# Designing a binder against the strand-and-helix face of a Bet v I-type protein

The target is a Bet v I/Major latex protein domain-containing protein, from the same family as the major birch pollen allergen. The site joins two surfaces. One is an edge strand (E7 to P14) that alternates charged and greasy residues and offers free backbone groups. The other is a helix (H133 to K144) that shows histidines, a serine, an acid and a lysine. A binder has to cover greasy patches without stranding the polar groups between them.

Target sequence: MATSAIEKIEMDVPIKATPQQFYEVLCNKTHHISNVCPDIVKGIELHEGDWGTEGCIISWNYVFAGKTCISKQRIEDIDKENNKITFKVLGGDLLEDYKSFKFIMQTVPQREGSVVRWIVEYEKLNNNVPNPHSLFHLSVEVLKYVDAHLAPEDKK

The binder is a 66-residue miniprotein. Strand 4 lies along the target's edge strand, where V64 and R66 make backbone hydrogen bonds to E10 and K8, and strands 1 to 3 face the helix.

Starting binder sequence: MTYDEARAELARRFADSEIGESFFDGPGANSAAFYSDPDDPNVTYLAIIRRDGDDATIEIYRLVQR

Folding the sequences together gives this model.
């Protein structure tokens, strides 16, 4: 019997918004993201609990590889003092290829500006499943659109 | 720089290390390519070409796989 391995892809994404401004959107105003990048994120719905609370259940409708996909997630590990939040996938298109999948975010200050520490942690369903690099790229684009929405005047 | 100049620069910088591409639909859509690091199997580079009309810029991010 093959042993499953937890794998991670991580990146520090430079942003112009402050760590708190960016975190506020992802944690408390998650549903506004579809207004920021409507070509990628078609909607985000609350199913259980409240926005910005530990254990709430949300779903994302997003476009990936030319088709509309859904990701049902539980929000976990909210730490507002350290700007941390986890989106654990509970269902939807990602779990056709992955036994588990979650997005982990922390926003932190830098010497100039801020970064989003962005981590995807996953277990492949089998060895034929590729690393989720294209999905990672999509998620980074969403983060960059959110940043642009928050600080458009600082592009100089 | 133009989109074609950006593509040429990435090809020059990363040569035979490309391992994938992705696109988003729409006018002026960004494109991305993934390049392996020949000296470190845990590192992948994500190179994004951002387009604004006829202008393009390159963003390179370092991903760590563990």
């Amino acid at each position: 019997m093959a042993t499953s391995a937890i794998e991670k892809i991580e990146m520090d994404v430079p942003i112009k918004a402050t760590p708190q401004q960016f975190y506020e959107v992802l944690c408390n105003k998650t549903h506004h993201i579809s207004n920021v990048c409507p070509d990628i994120v078609k909607g985000i719905e609350l199913h259980e609990g409240d926005w910005g609370t530990e254990g709430c259940i949300i779903s994302w409708n997003y476009v990936f590889a030319g088709k509309t996909c859904i990701s049902k997630q539980r929000i976990e590990d909210i730490d507002k003092e350290n700007n941390k939040i986890t989106f654990k996938v509970l269902g939807g298109d990602l779990l056709e290829d992955y036994k588990s999948f979650k997005f982990i975010m922390q926003t932190v200050p830098q010497r100039e500006g801020s970064v989003v520490r962005w981590i995807v942690e996953y277990e492949k369903l089998n060895n034929n499943v590729p690393n989720p690099h294209s999905l990672f790229h999509l998620s980074v684009e969403v983060l960059k659109y959110v940043d642009a929405h928050l600080a458009p005047e600082d592009k100089k | 720089m133009t989109y074609d100049e950006a593509r040429a620069e990435l090809a020059r910088r990363f040569a035979d290390s490309e391992i994938g591409e992705s696109f988003f639909d729409g006018p002026g859509a960004n494109s991305a390519a993934f390049y392996s690091d020949p000296d470190d199997p845990n590192v992948t580079y994500l190179a994004i070409i951002r387009r604004d009309g006829d202008d393009a810029t390159i963003e390179i991010y370092r991903l760590v796989q563990r």

Everything said here about structure or binding comes from computation; none of it was measured. Each design was compared with the parent, meaning the best one so far, and replaced it only if its predicted binding was better.

## F34H

F34 sits on strand 2 of the binder, with its ring against the target's H133 and S134. This change swapped the ring for a smaller, more polar one. Bottom line on F34H: much poorer predicted binding, so the parent stayed. The model gave no pose good enough to read new contacts from. A likely reason is that histidine is still aromatic but gives up greasy surface.

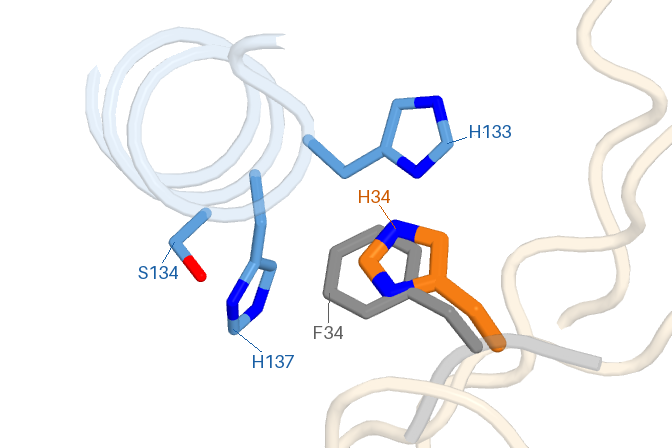
Close-up of F34H with target residues H133, S134 and H137; the old side chain is gray, the new one orange and the target's residues blue. Each close-up shows one of several predicted models, with close polar atoms joined by dashes; the text counts only contacts that most of the models share.

## Y61I

Y61, on strand 4, lay against M11 and P14 of the target's edge strand and hydrogen-bonded to K144 on its helix. Isoleucine is greasy but has no hydroxyl. For binding to the target, Y61I was harmful by prediction, though not drastically, and the parent was kept. No reliable placement came out for I61. The change removes any side-chain hydrogen bond to K144, which probably contributed.

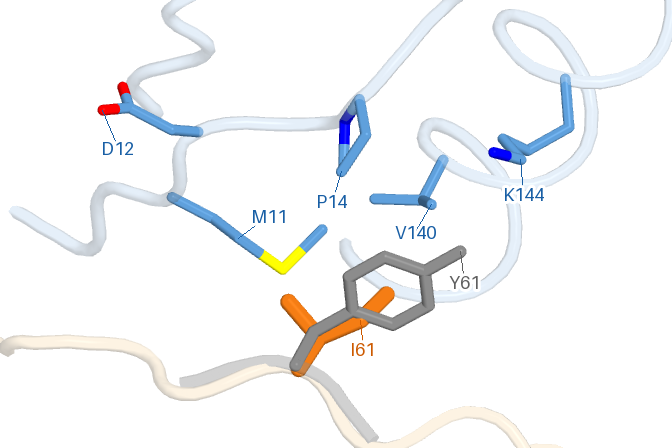
Y61I modelled onto the parent's pose, with target residues M11, D12, P14, V140 and K144.

## L46E and L63E

Two leucines became glutamates together. L46 on strand 3 touched H137, while L63 on strand 4 filled a greasy patch made by I9, M11 and F136. Expected effect on affinity, L46E with L63E: strongly detrimental. The parent was unchanged, and the new contacts could not be read with any confidence. Putting negative charge against I9, M11 and F136 is a plausible cause, but the pair doesn't show how much each glutamate cost.

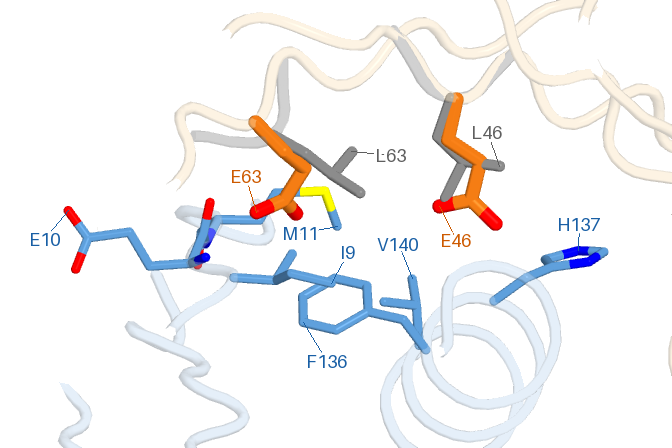
L63E and L46E modelled onto the parent's pose, with target residues I9, E10, M11, F136, H137 and V140.

## F34L with R50I

F34 was again the ring on H133 and S134. R50, on strand 3, formed a salt bridge with the target's E141 and lay along K144. Both became aliphatic. With F34L and R50I, the binder was predicted to hold the target far less firmly, and neither change was carried forward. The modelled interface was too uncertain to interpret. Isoleucine cannot pair with E141's charge, a probable part of the loss, but this design alone can't divide the blame.

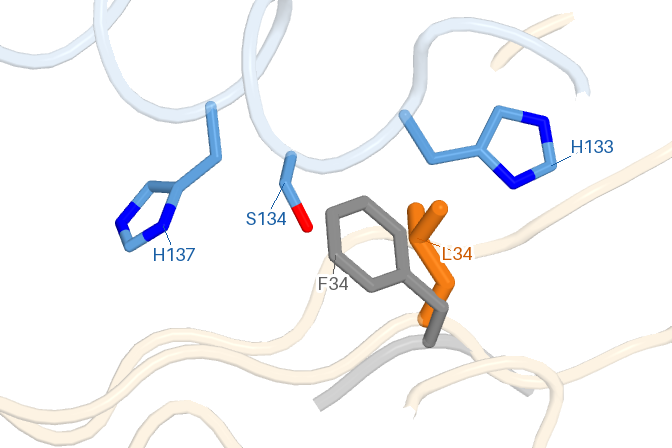
F34L modelled onto the parent's pose, with target residues H133, S134 and H137.

## F24R

F24 is on strand 1, where its ring covered H137, L138 and E141 of the helix. Arginine is long and positively charged, so a new salt bridge to E141 looked possible on paper. The verdict on F24R is greatly reduced predicted binding, and F24 stayed. No dependable pose showed whether that salt bridge formed. The loss of greasy, aromatic cover probably outweighed any gain in charge.

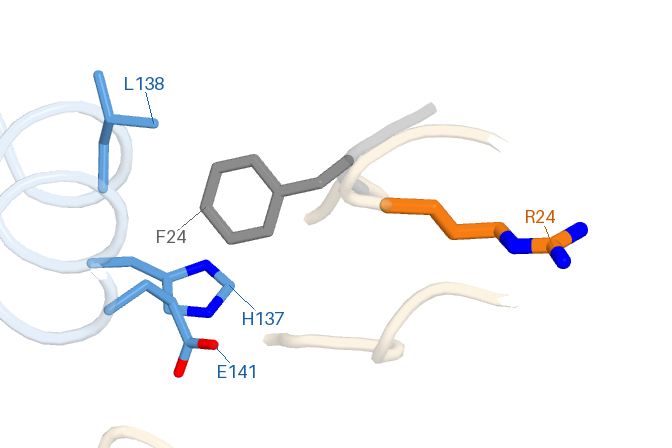
F24R modelled onto the parent's pose, with target residues H137, L138 and E141.

## F34M

This change put a flexible, greasy side chain in place of the F34 ring that met H133 and S134. Quick pass on F34M: it seems to hurt predicted binding badly, and the parent stood. The new side chain's contacts were not resolved convincingly. Methionine is greasy, so greasiness alone doesn't seem to be enough here; the flat ring itself may matter.

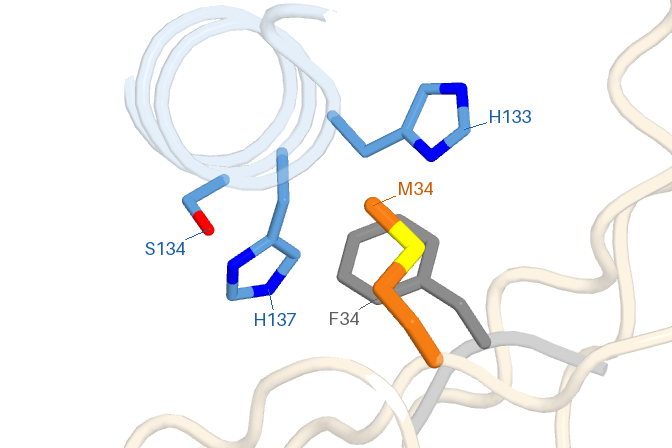
Close-up of F34M with target residues H133, S134 and H137.

## Y61W with L63F

Both changes are on strand 4, and both bring in larger aromatic groups. Y61 touched M11 and P14 and hydrogen-bonded to K144; L63 sat among I9, M11 and F136. Bottom line on Y61W with L63F: much poorer predicted binding, and the parent remained. The model did not commit to a trustworthy arrangement. Too much bulk along this strand is a reasonable guess, though the two effects can't be separated.

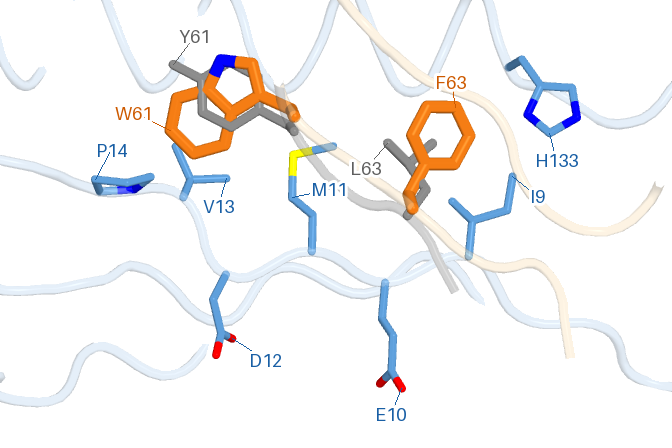
Close-up of Y61W and L63F with target residues I9, E10, M11, D12, V13, P14 and H133.

## I48H

I48, in the middle of strand 3, rested on the target's H137. Histidine would set a polar ring beside that one. For binding to the target, I48H was harmful by prediction, to a moderate degree, and I48 was retained. Its new contacts remain unclear. Trading greasy surface for a polar group is the simplest explanation.

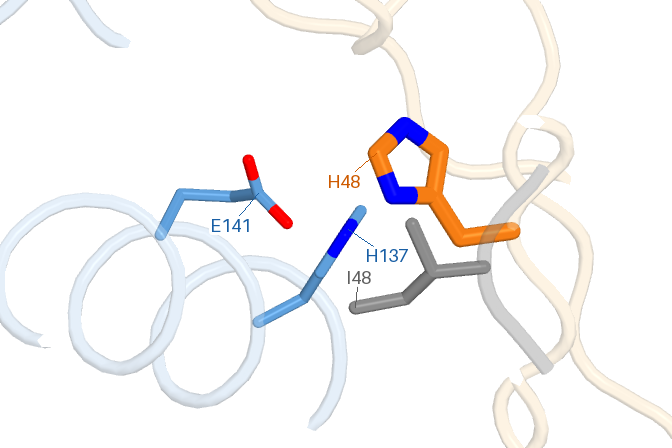
Close-up of I48H with target residues H137 and E141.

## I48L

Here I48, still resting on H137, became leucine, which has the same atoms in a different branching pattern. Expected effect on affinity, I48L: strongly detrimental, so the parent was kept. With no firm pose to inspect, the contacts don't explain why so mild a change should cost so much. The position appears sensitive to side-chain shape.

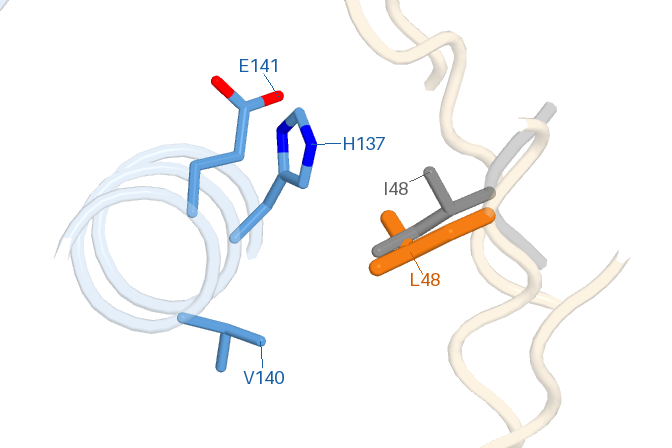
Close-up of I48L with target residues H137, V140 and E141.

## F24Y with L46V

F24 covered H137, L138 and E141, and L46 touched H137. The first change added a hydroxyl to the ring; the second trimmed the leucine. With F24Y and L46V, the binder was predicted to hold the target far less firmly, and the parent went on unchanged. The prediction was too unsure for its contacts to be trusted. An added polar group and lost greasy volume could each contribute, and nothing here tells them apart.

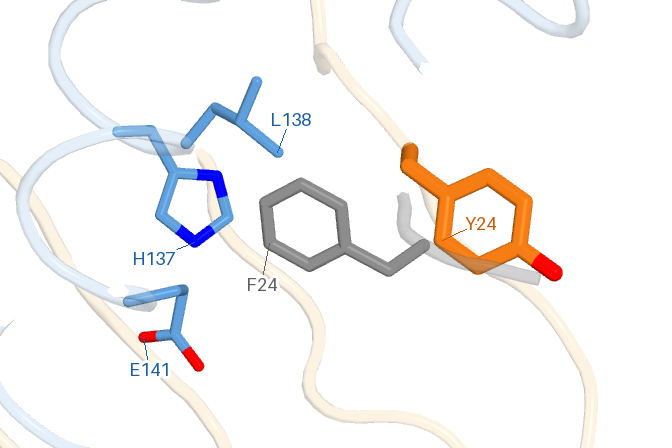
F24Y modelled onto the parent's pose, with target residues H137, L138 and E141.

## I48M

I48 touched only H137. Methionine is longer, unbranched and still greasy. The verdict on I48M is greatly improved predicted binding, and this design became the new parent. M48 reached V140 and E141 as well as H137, and F24 picked up the target's I40, while R50 no longer lay along K144 but kept its salt bridge to E141. The wider greasy contact from a longer side chain is the likely reason.

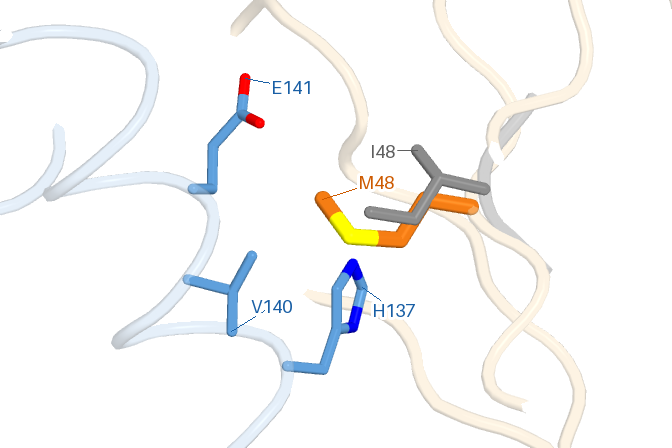
Close-up of I48M with target residues H137, V140 and E141.

## I19Y with V64H

I19 is in a loop and only grazed H133. V64 is on strand 4, where its backbone hydrogen-bonds to the backbone of E10. Quick pass on I19Y with V64H: the pair seems to hurt predicted binding badly, so the I48M parent stayed. Y19 found no lasting contact, and H64 kept the backbone bond. Elsewhere, F24 lost E141, Q65 lost its hydrogen bond to E7, and R50 came near the like-charged K144. Those losses fit the result, but not which change caused them.

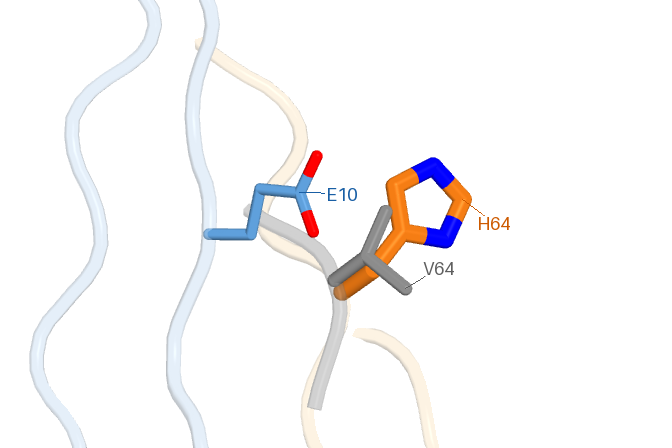
Close-up of V64H with target residue E10.

## N30L with M48V

N30, on strand 2, barely met H137. M48 was the methionine just gained, touching H137, V140 and E141. Bottom line on N30L with M48V: improved predicted binding, by a clear margin, and both changes were carried forward. Yet L30 made no steady contact and V48 only skimmed H137 and E141. S22 lost its hydrogen bond to H137, while E21 gained one to S134 and F23 settled on H137. These shifts may compensate, but the contacts don't really explain the gain, and the credit can't be assigned to either change.

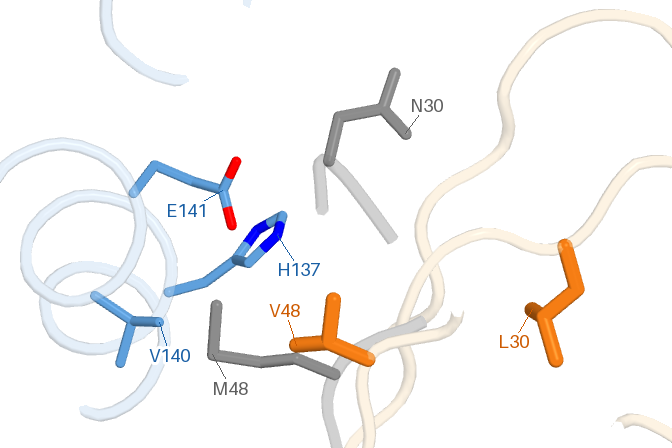
Close-up of M48V and N30L with target residues H137, V140 and E141.

## R50L

R50 still held its salt bridge to the target's E141. Leucine keeps some length but drops the charge. For binding to the target, R50L was very harmful by prediction, and R50 stayed. L50 lay against K144, and the binder's E59 formed a salt bridge with K144, but E21 lost its bond to S134. The new contacts evidently didn't make up for leaving E141 without its partner.

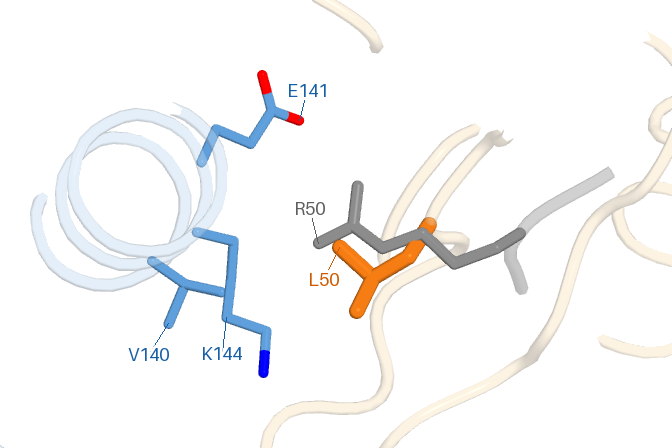
Close-up of R50L with target residues V140, E141 and K144.

## F34L alone

This is the earlier leucine change without R50I, now in the newer parent, where F34 still met H133 and S134. Expected effect on affinity, F34L: strongly detrimental, and the parent held. No credible pose emerged. F34L is therefore costly without any change at R50, again consistent with a need for the ring.

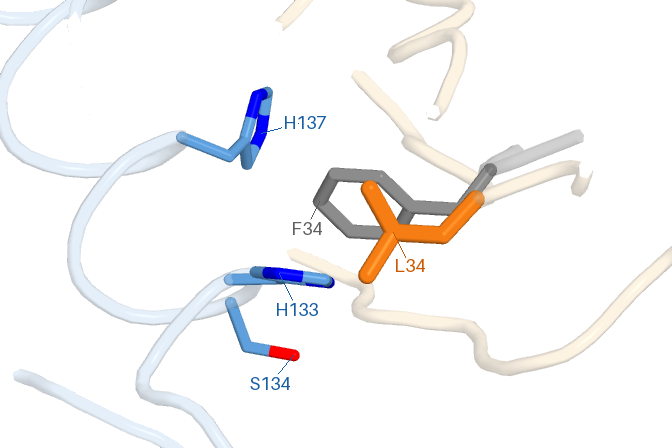
Close-up of F34L with target residues H133, S134 and H137.

## Q65A

Q65, on strand 4, hydrogen-bonded to E7 and Y122 and lay over I9. Alanine cuts the side chain to a stub. With Q65A, the binder was predicted to hold the target far less firmly, so Q65 remained. A65 just brushed K8 and I9. Losing both polar partners at once is the probable cause.

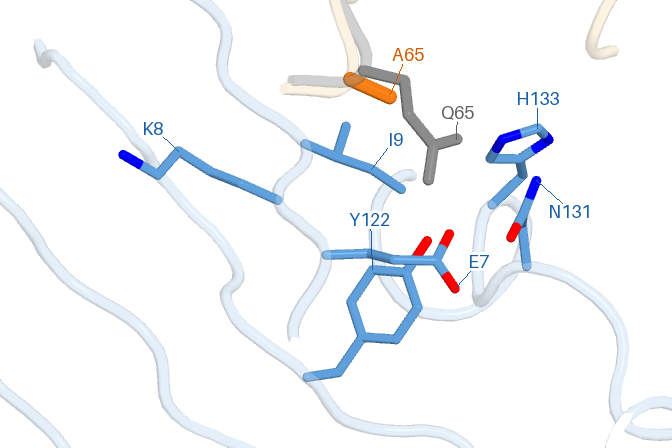
Close-up of Q65A with target residues E7, K8, I9, Y122, N131 and H133.

## A32K

A32 is a small residue on strand 2 that sat against H137. Lysine is long and positively charged. The verdict on A32K is greatly reduced predicted binding, and A32 was kept. The model offered no clear view of K32. Bulk and charge in a spot that held only a methyl group probably disrupted the fit.

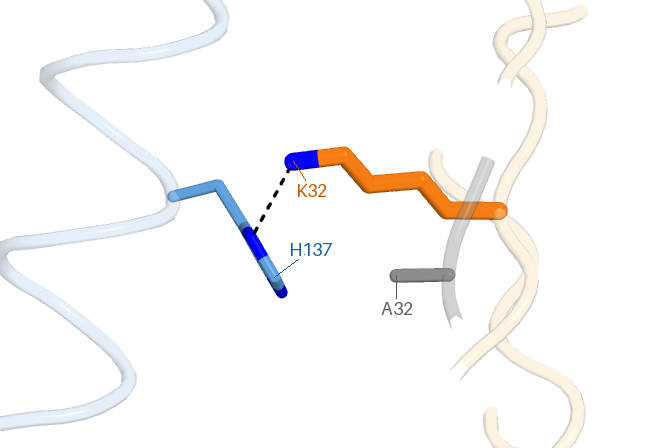
Close-up of A32K with target residue H137.

## The best design

The best design is the N30L with M48V one. It differs from the starting binder at two positions, L30 and V48, and its predicted binding is far better.

Final binder sequence: MTYDEARAELARRFADSEIGESFFDGPGALSAAFYSDPDDPNVTYLAVIRRDGDDATIEIYRLVQR

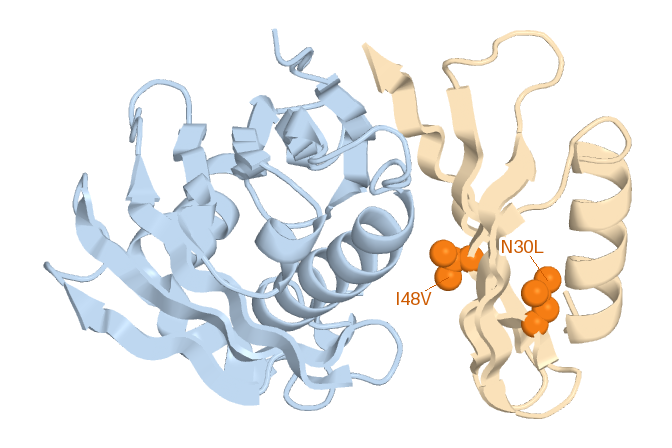
The whole final complex, with the target pale blue, the binder pale orange and the side chains that differ from the start shown as orange spheres.

## What this target wants from a binder

The predictions favor a phenylalanine at position 34 against H133 and S134: histidine, methionine and leucine were all much worse. Position 24 also seems to want a plain greasy ring over the helix. Arginine failed there, and tyrosine failed too, though only alongside L46V.

Facing E141, the predictions favor a positive charge. R50L was costly on its own, and R50I failed in company with F34L. Q65 should keep a side chain able to hydrogen-bond with E7 and Y122, and A32 is best left small and uncharged, as far as one lysine test can show.

On the edge strand, tyrosine at 61 beat isoleucine, and leucine at 63 suits the patch of I9, M11 and F136. Glutamate or extra aromatic bulk there came only in failed pairs, so those warnings are softer. The backbone pairing of V64 and R66 with E10 and K8 is worth preserving, but it isn't sufficient: the V64H design kept its bond to E10 and still fell behind.

Position 48 is the subtle one. Methionine clearly beat isoleucine, while leucine and histidine lost. Valine did better still, but only together with N30L, so test those two separately before drawing a rule from them.